Laboratory notes on a minibinder for the flagellar protein FlgN

Target, FlgN from Bacillota (possibly one domain of it): MTVWEEFVAVLAEENALLEELIALGKLKQERINSAPEVARIAEDEQQVLERLEAADRRRAELFDVLAGGRGLEAWLLTLEEGPRTEAEPLLVKLAENLGELQALNSLNQQLLSQALSYVQFSMNLLTGEEAAPTYSRPKGSAPGRSFFDRKV
Starting minibinder, 68 residues: SREEIIREARELLAESERKRRELREKLAKTKSDTERAIISSKLNSSRAEDIHILLIFELKEFAEEAEQ

Co-folded model of the target and the binder:
């Protein structure tokens, strides 16, 4: 396999892995109120991320070999139409996938932070912090329940 | 300038790594399965964002130069 063929292959692999993360992120959003499902999805994400990070390192190594020290844009201008037509759509797709994943992750982090704040507030109300002299709140209720146990 | 773009990207990546270190420390201390799930999800998102930062700055160069 030539360096060029490997570069094209790794671009396609990286896109496929990003699509897996997007699918997991959409599933996480659907299951946002289930802590066990969020945890299971995070484990799946870690497996995909390991492969994605390796693919991205390989892509960068191959780019450095092919570009000969040129920046990405200068290097693309050196390509004939055939190779450029092969690589450019994959690079555009890569940017699109990363943007979609970033937006999806941003929304999911907001939803998870809101769910955690609600659980912390509710646990404090239920357990009663012993802080004010006008009333006593018992401590010691375990916050071990899944914060996403509620049906969505 | 390319050098400024690279420097900015490196600063963002350093900040991202610092945030991940804080999250990993919190993960090691927490006993809550719910909090552990949330922190793990945040760590995963941060790892993906590093790749996005690198590509954005590479493609930012590509997009700007292509318009010329």
């Amino acid at each position: 396999m030539t360096v060029w063929e490997e570069f094209v292959a790794v671009l396609a692999e990286e896109n496929a892995l990003l699509e897996e993360l997007i699918a997991l992120g959409k599933l996480k959003q659907e299951r946002i109120n289930s802590a066990p499902e969020v945890a299971r999805i995070a484990e799946d994400e870690q497996q995909v991320l390991e492969r994605l990070e390796a693919a991205d390192r390989r892509r960068a190594e191959l780019f450095d070999v092919l570009a000969g020290g040129r920046g990405l844009e200068a290097w693309l201008l050196t390509l004939e139409e055939g190779p450029r037509t092969e690589a450019e759509p994959l690079l555009v797709k890569l940017a699109e996938n990363l943007g979609e994943l970033q937006a999806l992750n941003s929304l999911n982090q907001q939803l998870l932070s809101q769910a955690l704040s609600y659980v912390q507030f509710s646990m404090n109300l239920l357990t009663g912090e012993e802080a004010a002299p006008t009333y006593s709140r018992p401590k010691g209720s375990a916050p071990g329940r899944s914060f996403f146990d509620r049906k969505v | 300038s390319r050098e400024e773009i690279i420097r900015e990207a490196r600063e963002l990546l350093a900040e991202s790594e610092r945030k991940r270190r804080e999250l990993r420390e919190k993960l090691a201390k927490t006993k809550s399965d719910t909090e552990r799930a949330i922190i793990s999800s945040k760590l995963n998102s941060s790892r993906a964002e590093d790749i996005h930062i690198l590509l954005i700055f590479e493609l930012k160069e590509f997009a700007e130069e292509a318009e010329q």

FlgN is known as a chaperone in flagellar assembly. The site lay mostly on its helices. Its greasy part was built from leucines and alanines such as L52, L72, L91, L94, A95, L98, L112 and L116, with F7 and F63 at one end. Around these sat charged and polar residues, among them K28, E45, E53, R59, E73 and N105. The binder met this surface with its second helix. At the start, I38, I51, L55 and F62 covered greasy target residues, R47 paired with the target's E53, N44 hydrogen-bonded to the target's E45 and the backbone of A42, and E58 paired with R59.

Every structure and every binding outcome below was computed, not measured, so whether any of these designs truly binds is unknown. Each mutant was built on the parent, the best design so far.

The first mutant carried R47S, F62V and A66G, and the model put it far below the parent. R47 had sat against the target's L49 and paired with E53, while F62 had covered L72 and E73. S47 and V62 held no lasting contact, and the whole pose moved. The likely reason is lost charge and lost bulk, though the three mutations cannot be separated.

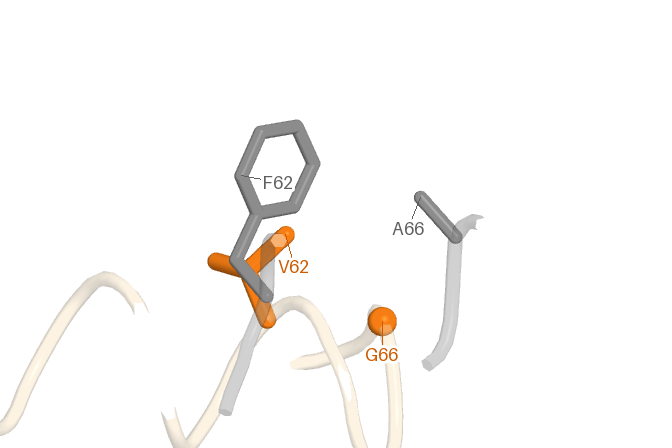
F62V and A66G, with the old binder laid onto the new pose, old side chains gray and new ones orange; no target residue is close enough to be drawn in blue. Each close-up shows one of several predicted models, with close polar atoms joined by dashes; some don't hold up in repeat predictions, and the text doesn't count them.

A37Q, R47Q and I51V came next, and this mutant was much less likely to bind than the parent, by the model. A37 had rested on the target's V38 and A39, and Q37 only grazed that area. Q47 lost the contacts of R47, and V51 kept just a light touch on E53. Glutamine carries no charge to pair with E53, which may be part of the loss. The binder also settled in a different pose.

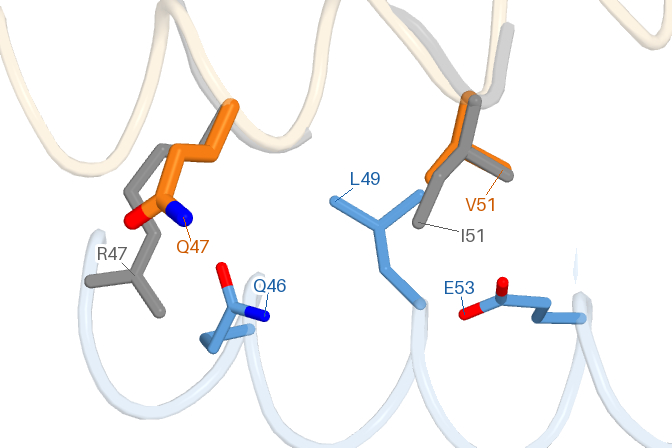
I51V and R47Q, with the old binder laid onto the new pose, near the target's Q46, L49 and E53.

The mutant with N44H, F62I and E65H also scored far below the parent. N44 had hydrogen-bonded to the target's E45 and to the backbone of A42, and F62 had covered L72 and E73; E65 had only brushed A74. The model returned no pose it could trust, so the new contacts cannot be read and the cause stays open.

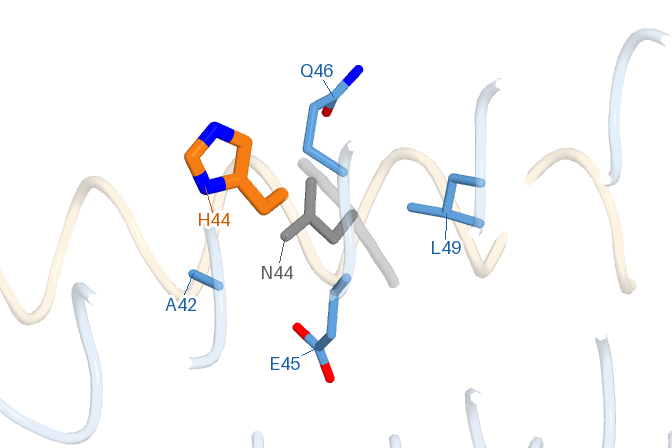
N44H near the target's A42, E45, Q46 and L49.

With S45E, E49K and E58W, the mutant scored above the parent and became the new parent. E45 paired with the target's K28 and stayed against N105, where S45 had touched N105 alone. K49 made no lasting contact. W58 gave up the E58 pairing with R59 but lay against F7, L11, R59, F63, L72 and L91. A large aromatic side chain plausibly suits so greasy a patch, but the gain belongs to the three mutations together.

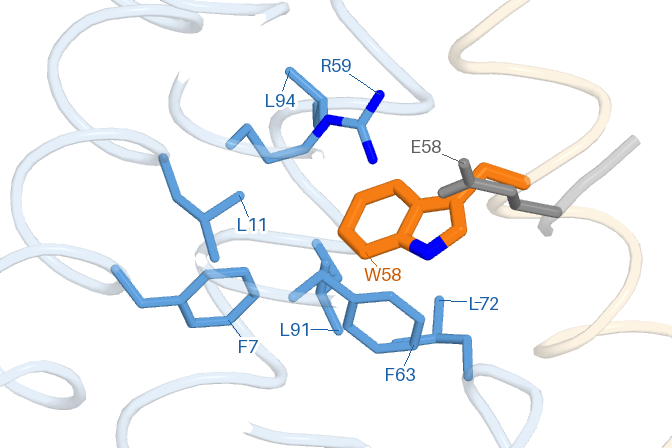
E58W near the target's F7, L11, R59, F63, L72, L91 and L94.

I51V, L55M and A66E left the predicted binding about level with the parent, which was kept. V51 still sat against the target's L52 and D56, losing only E53. M55 held D56, L94 and L98, trading R59 for E14. E66 lost a faint touch on E73. Both replacements at the interface were still greasy, which may be why little changed.

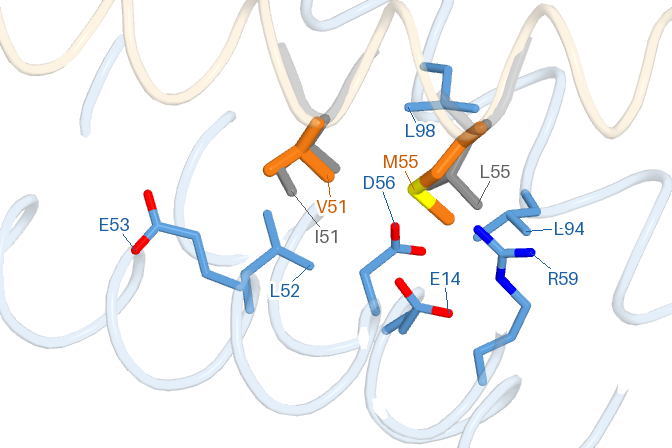
L55M and I51V near the target's E14, L52, E53, D56, R59, L94 and L98.

The mutant with L59M, A63I and E65R was more likely to bind than the parent, by the model, and replaced it. L59 had touched only the target's A95; M59 reached L72, L91, L94 and A95. I63 gained A95, where A63 had touched nothing steadily. R65 paired with E73, and opposite charges attract, whereas E65 had made no lasting contact. Any of the three could have contributed.

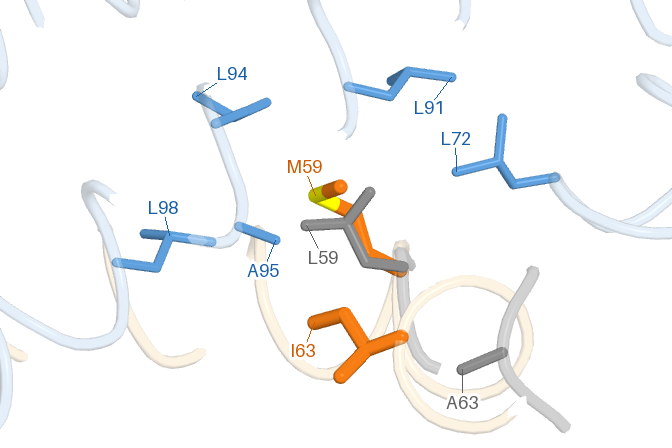
L59M and A63I near the target's L72, L91, L94, A95 and L98.

R36K, L55Y and E61D gave a mutant that scored below the parent, so the parent stayed. K36, like R36, touched nothing steadily, and D61 stayed against the target's E73 as E61 had. Y55 gained hydrogen bonds to E14 and D56 and kept L94 and L98, but lost R59. The contacts do not plainly explain the drop.

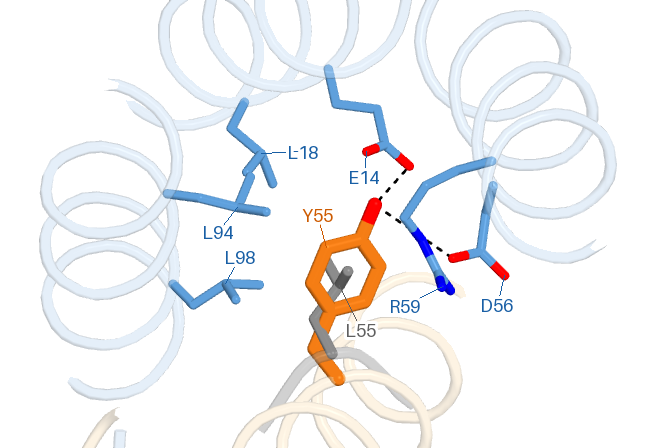
L55Y near the target's E14, L18, D56, R59, L94 and L98.

For the mutant with R47Y, W58E and M59L, predicted binding fell far below the parent's. Y47 covered the target's L49, L52 and E53 but could not form the charge pair of R47. E58 kept only L72 out of the six residues W58 had covered, and L59 kept only L91. A charged side chain is a poor match for a greasy patch, which may account for much of the loss. The pose also shifted.

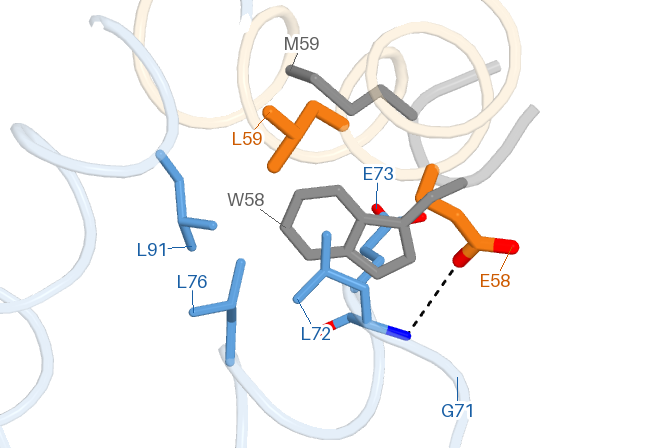
W58E and M59L, with the old binder laid onto the new pose, near the target's G71, L72, E73, L76 and L91.

E45Q, R47K and I63L produced a mutant about as likely to bind as the parent, by the model, and the parent was retained. Q45 gave up the charge pair with the target's K28 but hydrogen-bonded to K28, Q109 and the backbone of N105. K47 stayed on L49 without the pairing to E53, and L63 held A95 just as I63 had. Similar size and polarity probably made these swaps mild.

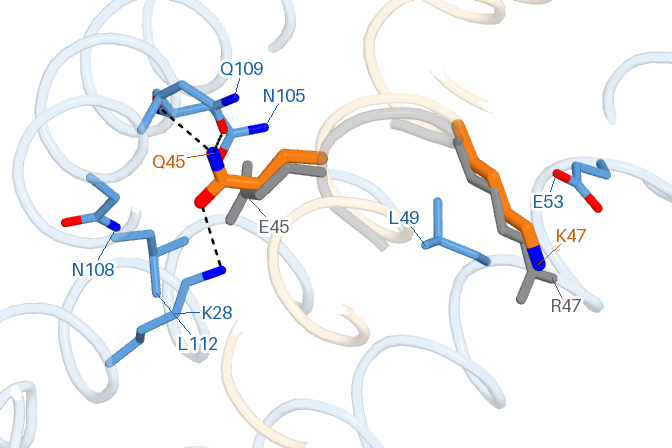
E45Q and R47K near the target's K28, L49, E53, N105, N108, Q109 and L112.

S40N, S41A and L54I also left the score about where it was, with the parent unchanged. N40 and I54 sat at the fringe, as S40 and L54 had. A41 lost the hydrogen bond from S41 to the target's K28 but stayed against L112. In this setting, that bond seemed dispensable.

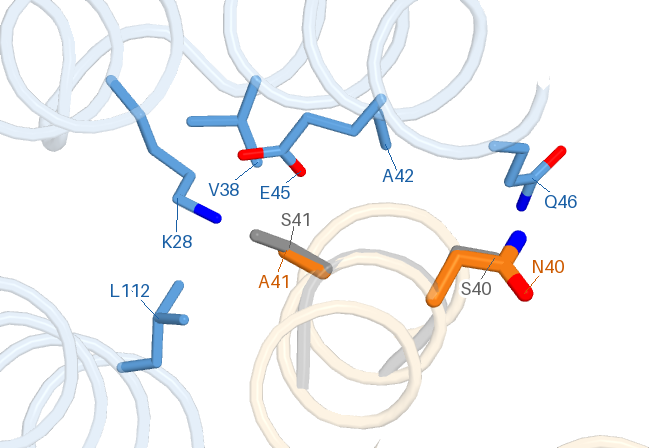
S41A and S40N near the target's K28, V38, A42, E45, Q46 and L112.

A37L, N44K and W58F made a mutant far less likely to bind than the parent, by the model. The parent had A37 on the target's A39, N44 bonded to E45 and the backbone of A42, and W58 across F7, L11, R59, F63, L72 and L91. No trustworthy pose emerged, so the contacts cannot show which mutation did the harm.

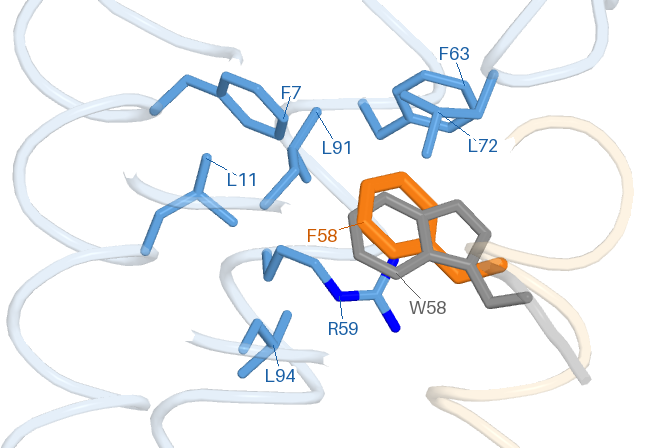
W58F near the target's F7, L11, R59, F63, L72, L91 and L94.

The mutant with E45Q, W58N and R65K again scored far below the parent. Q45 made the same contacts as in the earlier E45Q mutant, which had held level. N58 lost all six partners of W58, and K65 lost the pairing with the target's E73. Small, polar asparagine cannot cover a greasy patch, so W58N is the likelier culprit, though R65K may have added to it.

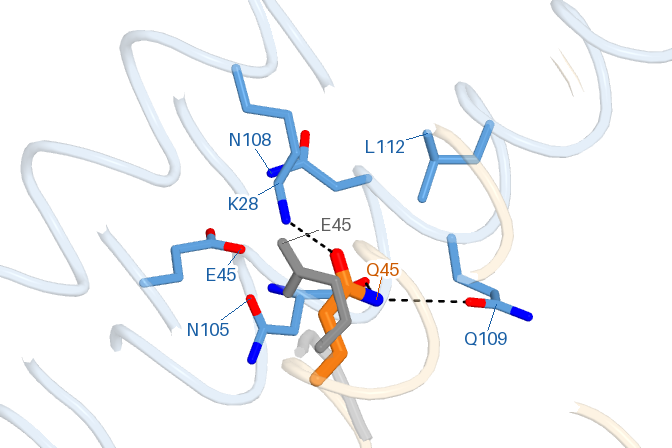
E45Q near the target's K28, E45, N105, N108, Q109 and L112.

I38V, L55Y and R65K yielded a mutant that the model placed below the parent. V38 kept the target's L112 and L116 but lost A115, V119 and Y135, as might be expected of a shorter side chain. Y55 hydrogen-bonded to the backbone of L91 and held L94, A95 and L98, without E14, D56 or R59. K65 just brushed G69 instead of pairing with E73. The blame cannot be divided.

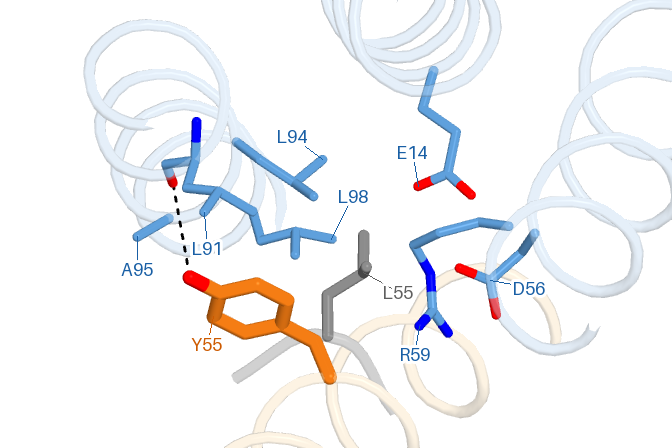
L55Y near the target's E14, D56, R59, L91, L94, A95 and L98.

K42Y, L55D and I56Y changed the predicted binding very little, and the parent stood. Y42 covered the target's Q109, L112 and S113. D55 paired with R59 and kept L98, but sat near E14 and D56, which share its charge. Y56 made only slight contact with L98. The attraction to R59 may have offset the repulsion.

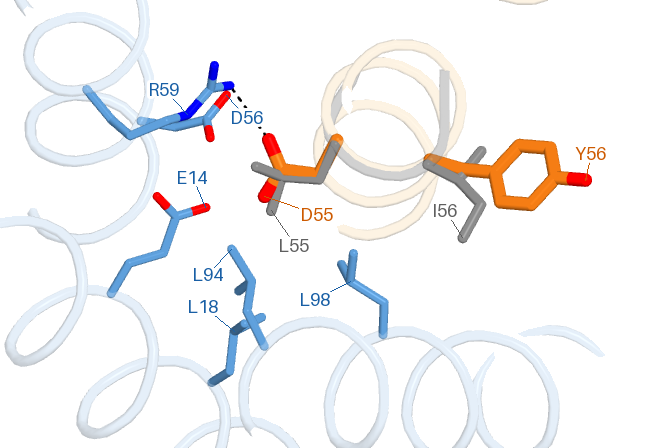
L55D and I56Y near the target's E14, L18, D56, R59, L94 and L98.

With E35I, I51D and M59W, the mutant scored far below the parent. I35 swapped the hydrogen bond to the target's Q120 for contacts with V119 and M123, keeping L116. D51 kept L52 but faced E53 with the same charge, and W59 lost only L94. Repulsion at D51 is a plausible cause, not an isolated one.

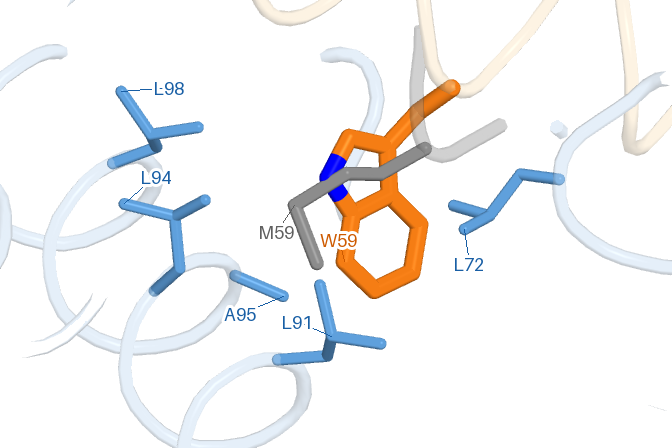
M59W near the target's L72, L91, L94, A95 and L98.

S41A, E45R and L54M gave a mutant less likely to bind than the parent, by the model. A41 kept the target's L112, as before, and M54 still only skimmed D56. R45 bonded to the backbone of N105 and touched Q109, but lost K28. Two positive charges repel, so E45R is the leading suspect.

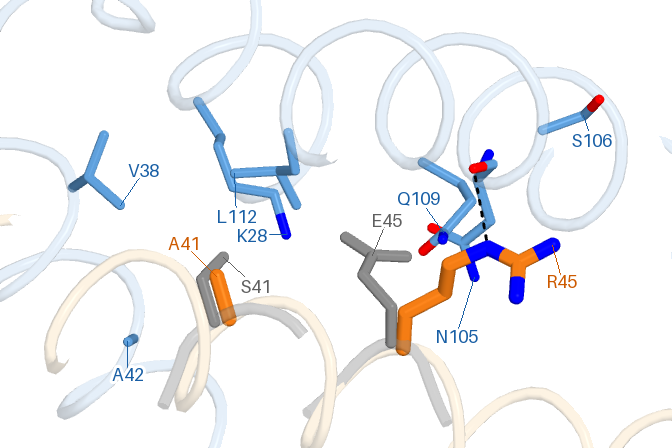
E45R and S41A near the target's K28, V38, A42, N105, S106, Q109 and L112.

The mutant carrying S40V, S41F and E45Q scored below the parent too. V40 sat against the target's A42 and Q46, and F41 covered K28, N108, Q109 and L112. Q45 kept only N105, and contacts from T34 and E35 were lost. More contact at positions 40 and 41 did not help; the bulk of F41 may have disturbed its neighbors.

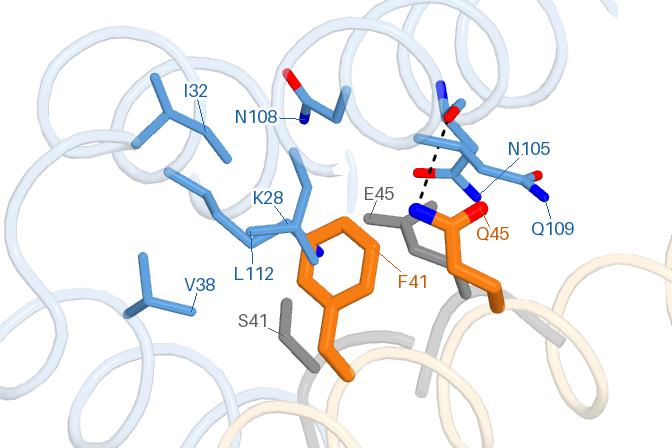
E45Q and S41F near the target's K28, I32, V38, N105, N108, Q109 and L112.

S41E, W58I and F62G left the mutant far less likely to bind than the parent, by the model. In the parent, S41 bonded to the target's K28, W58 covered its six residues, and F62 lay against L72, L76, L91 and V92. The new pose could not be trusted. Glycine has no side chain to replace F62, but the share of each mutation is unknown.

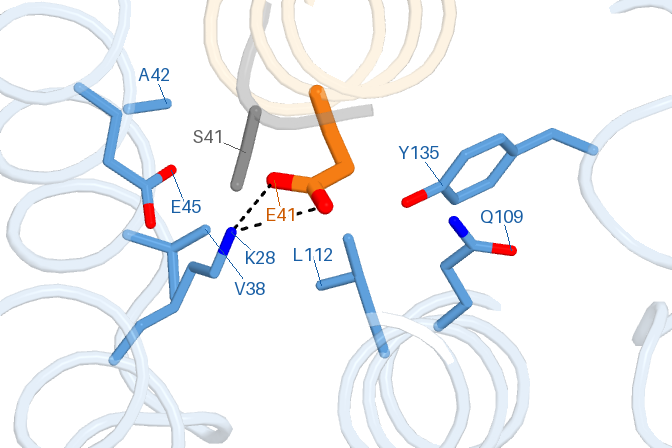
S41E near the target's K28, V38, A42, E45, Q109, L112 and Y135.

The best design overall was therefore the parent carrying S45E, E49K, E58W, L59M, A63I and E65R. It was predicted to bind better than the start, with a confident modelled interface.
Final design: SREEIIREARELLAESERKRRELREKLAKTKSDTERAIISSKLNESRAKDIHILLIFWMKEFIERAEQ

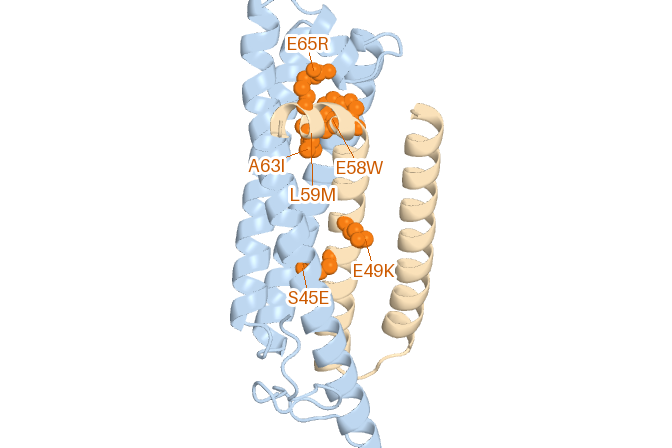
The whole final complex, with the target in pale blue, the binder in pale orange and the side chains that differ from the start as orange spheres.

What the predictions favor is a helix with a greasy face and a few well-placed charges. Position 58 wants a large aromatic: tryptophan arrived with a gain, and every mutant that replaced it, with E, N, F or I, fell far, though always in company. F62 looks similar, since V, I and G all came with large losses. M59 suits the target's leucines, while L and W there appeared only in mutants that fell far. At 51 a greasy side chain is favored; valine was tolerated once, and aspartate near the target's E53 looks risky. Position 55 accepted M and even D, but both mutants with Y scored lower.

Position 47 seems to want a positive charge near E53, as K held level while S, Q and Y came with large losses. At 45, E or Q can serve near K28, and R is best avoided. R65 pairs well with E73. N44 and A37 are safest left alone, since every mutant that changed them fell far, though neither was tested by itself.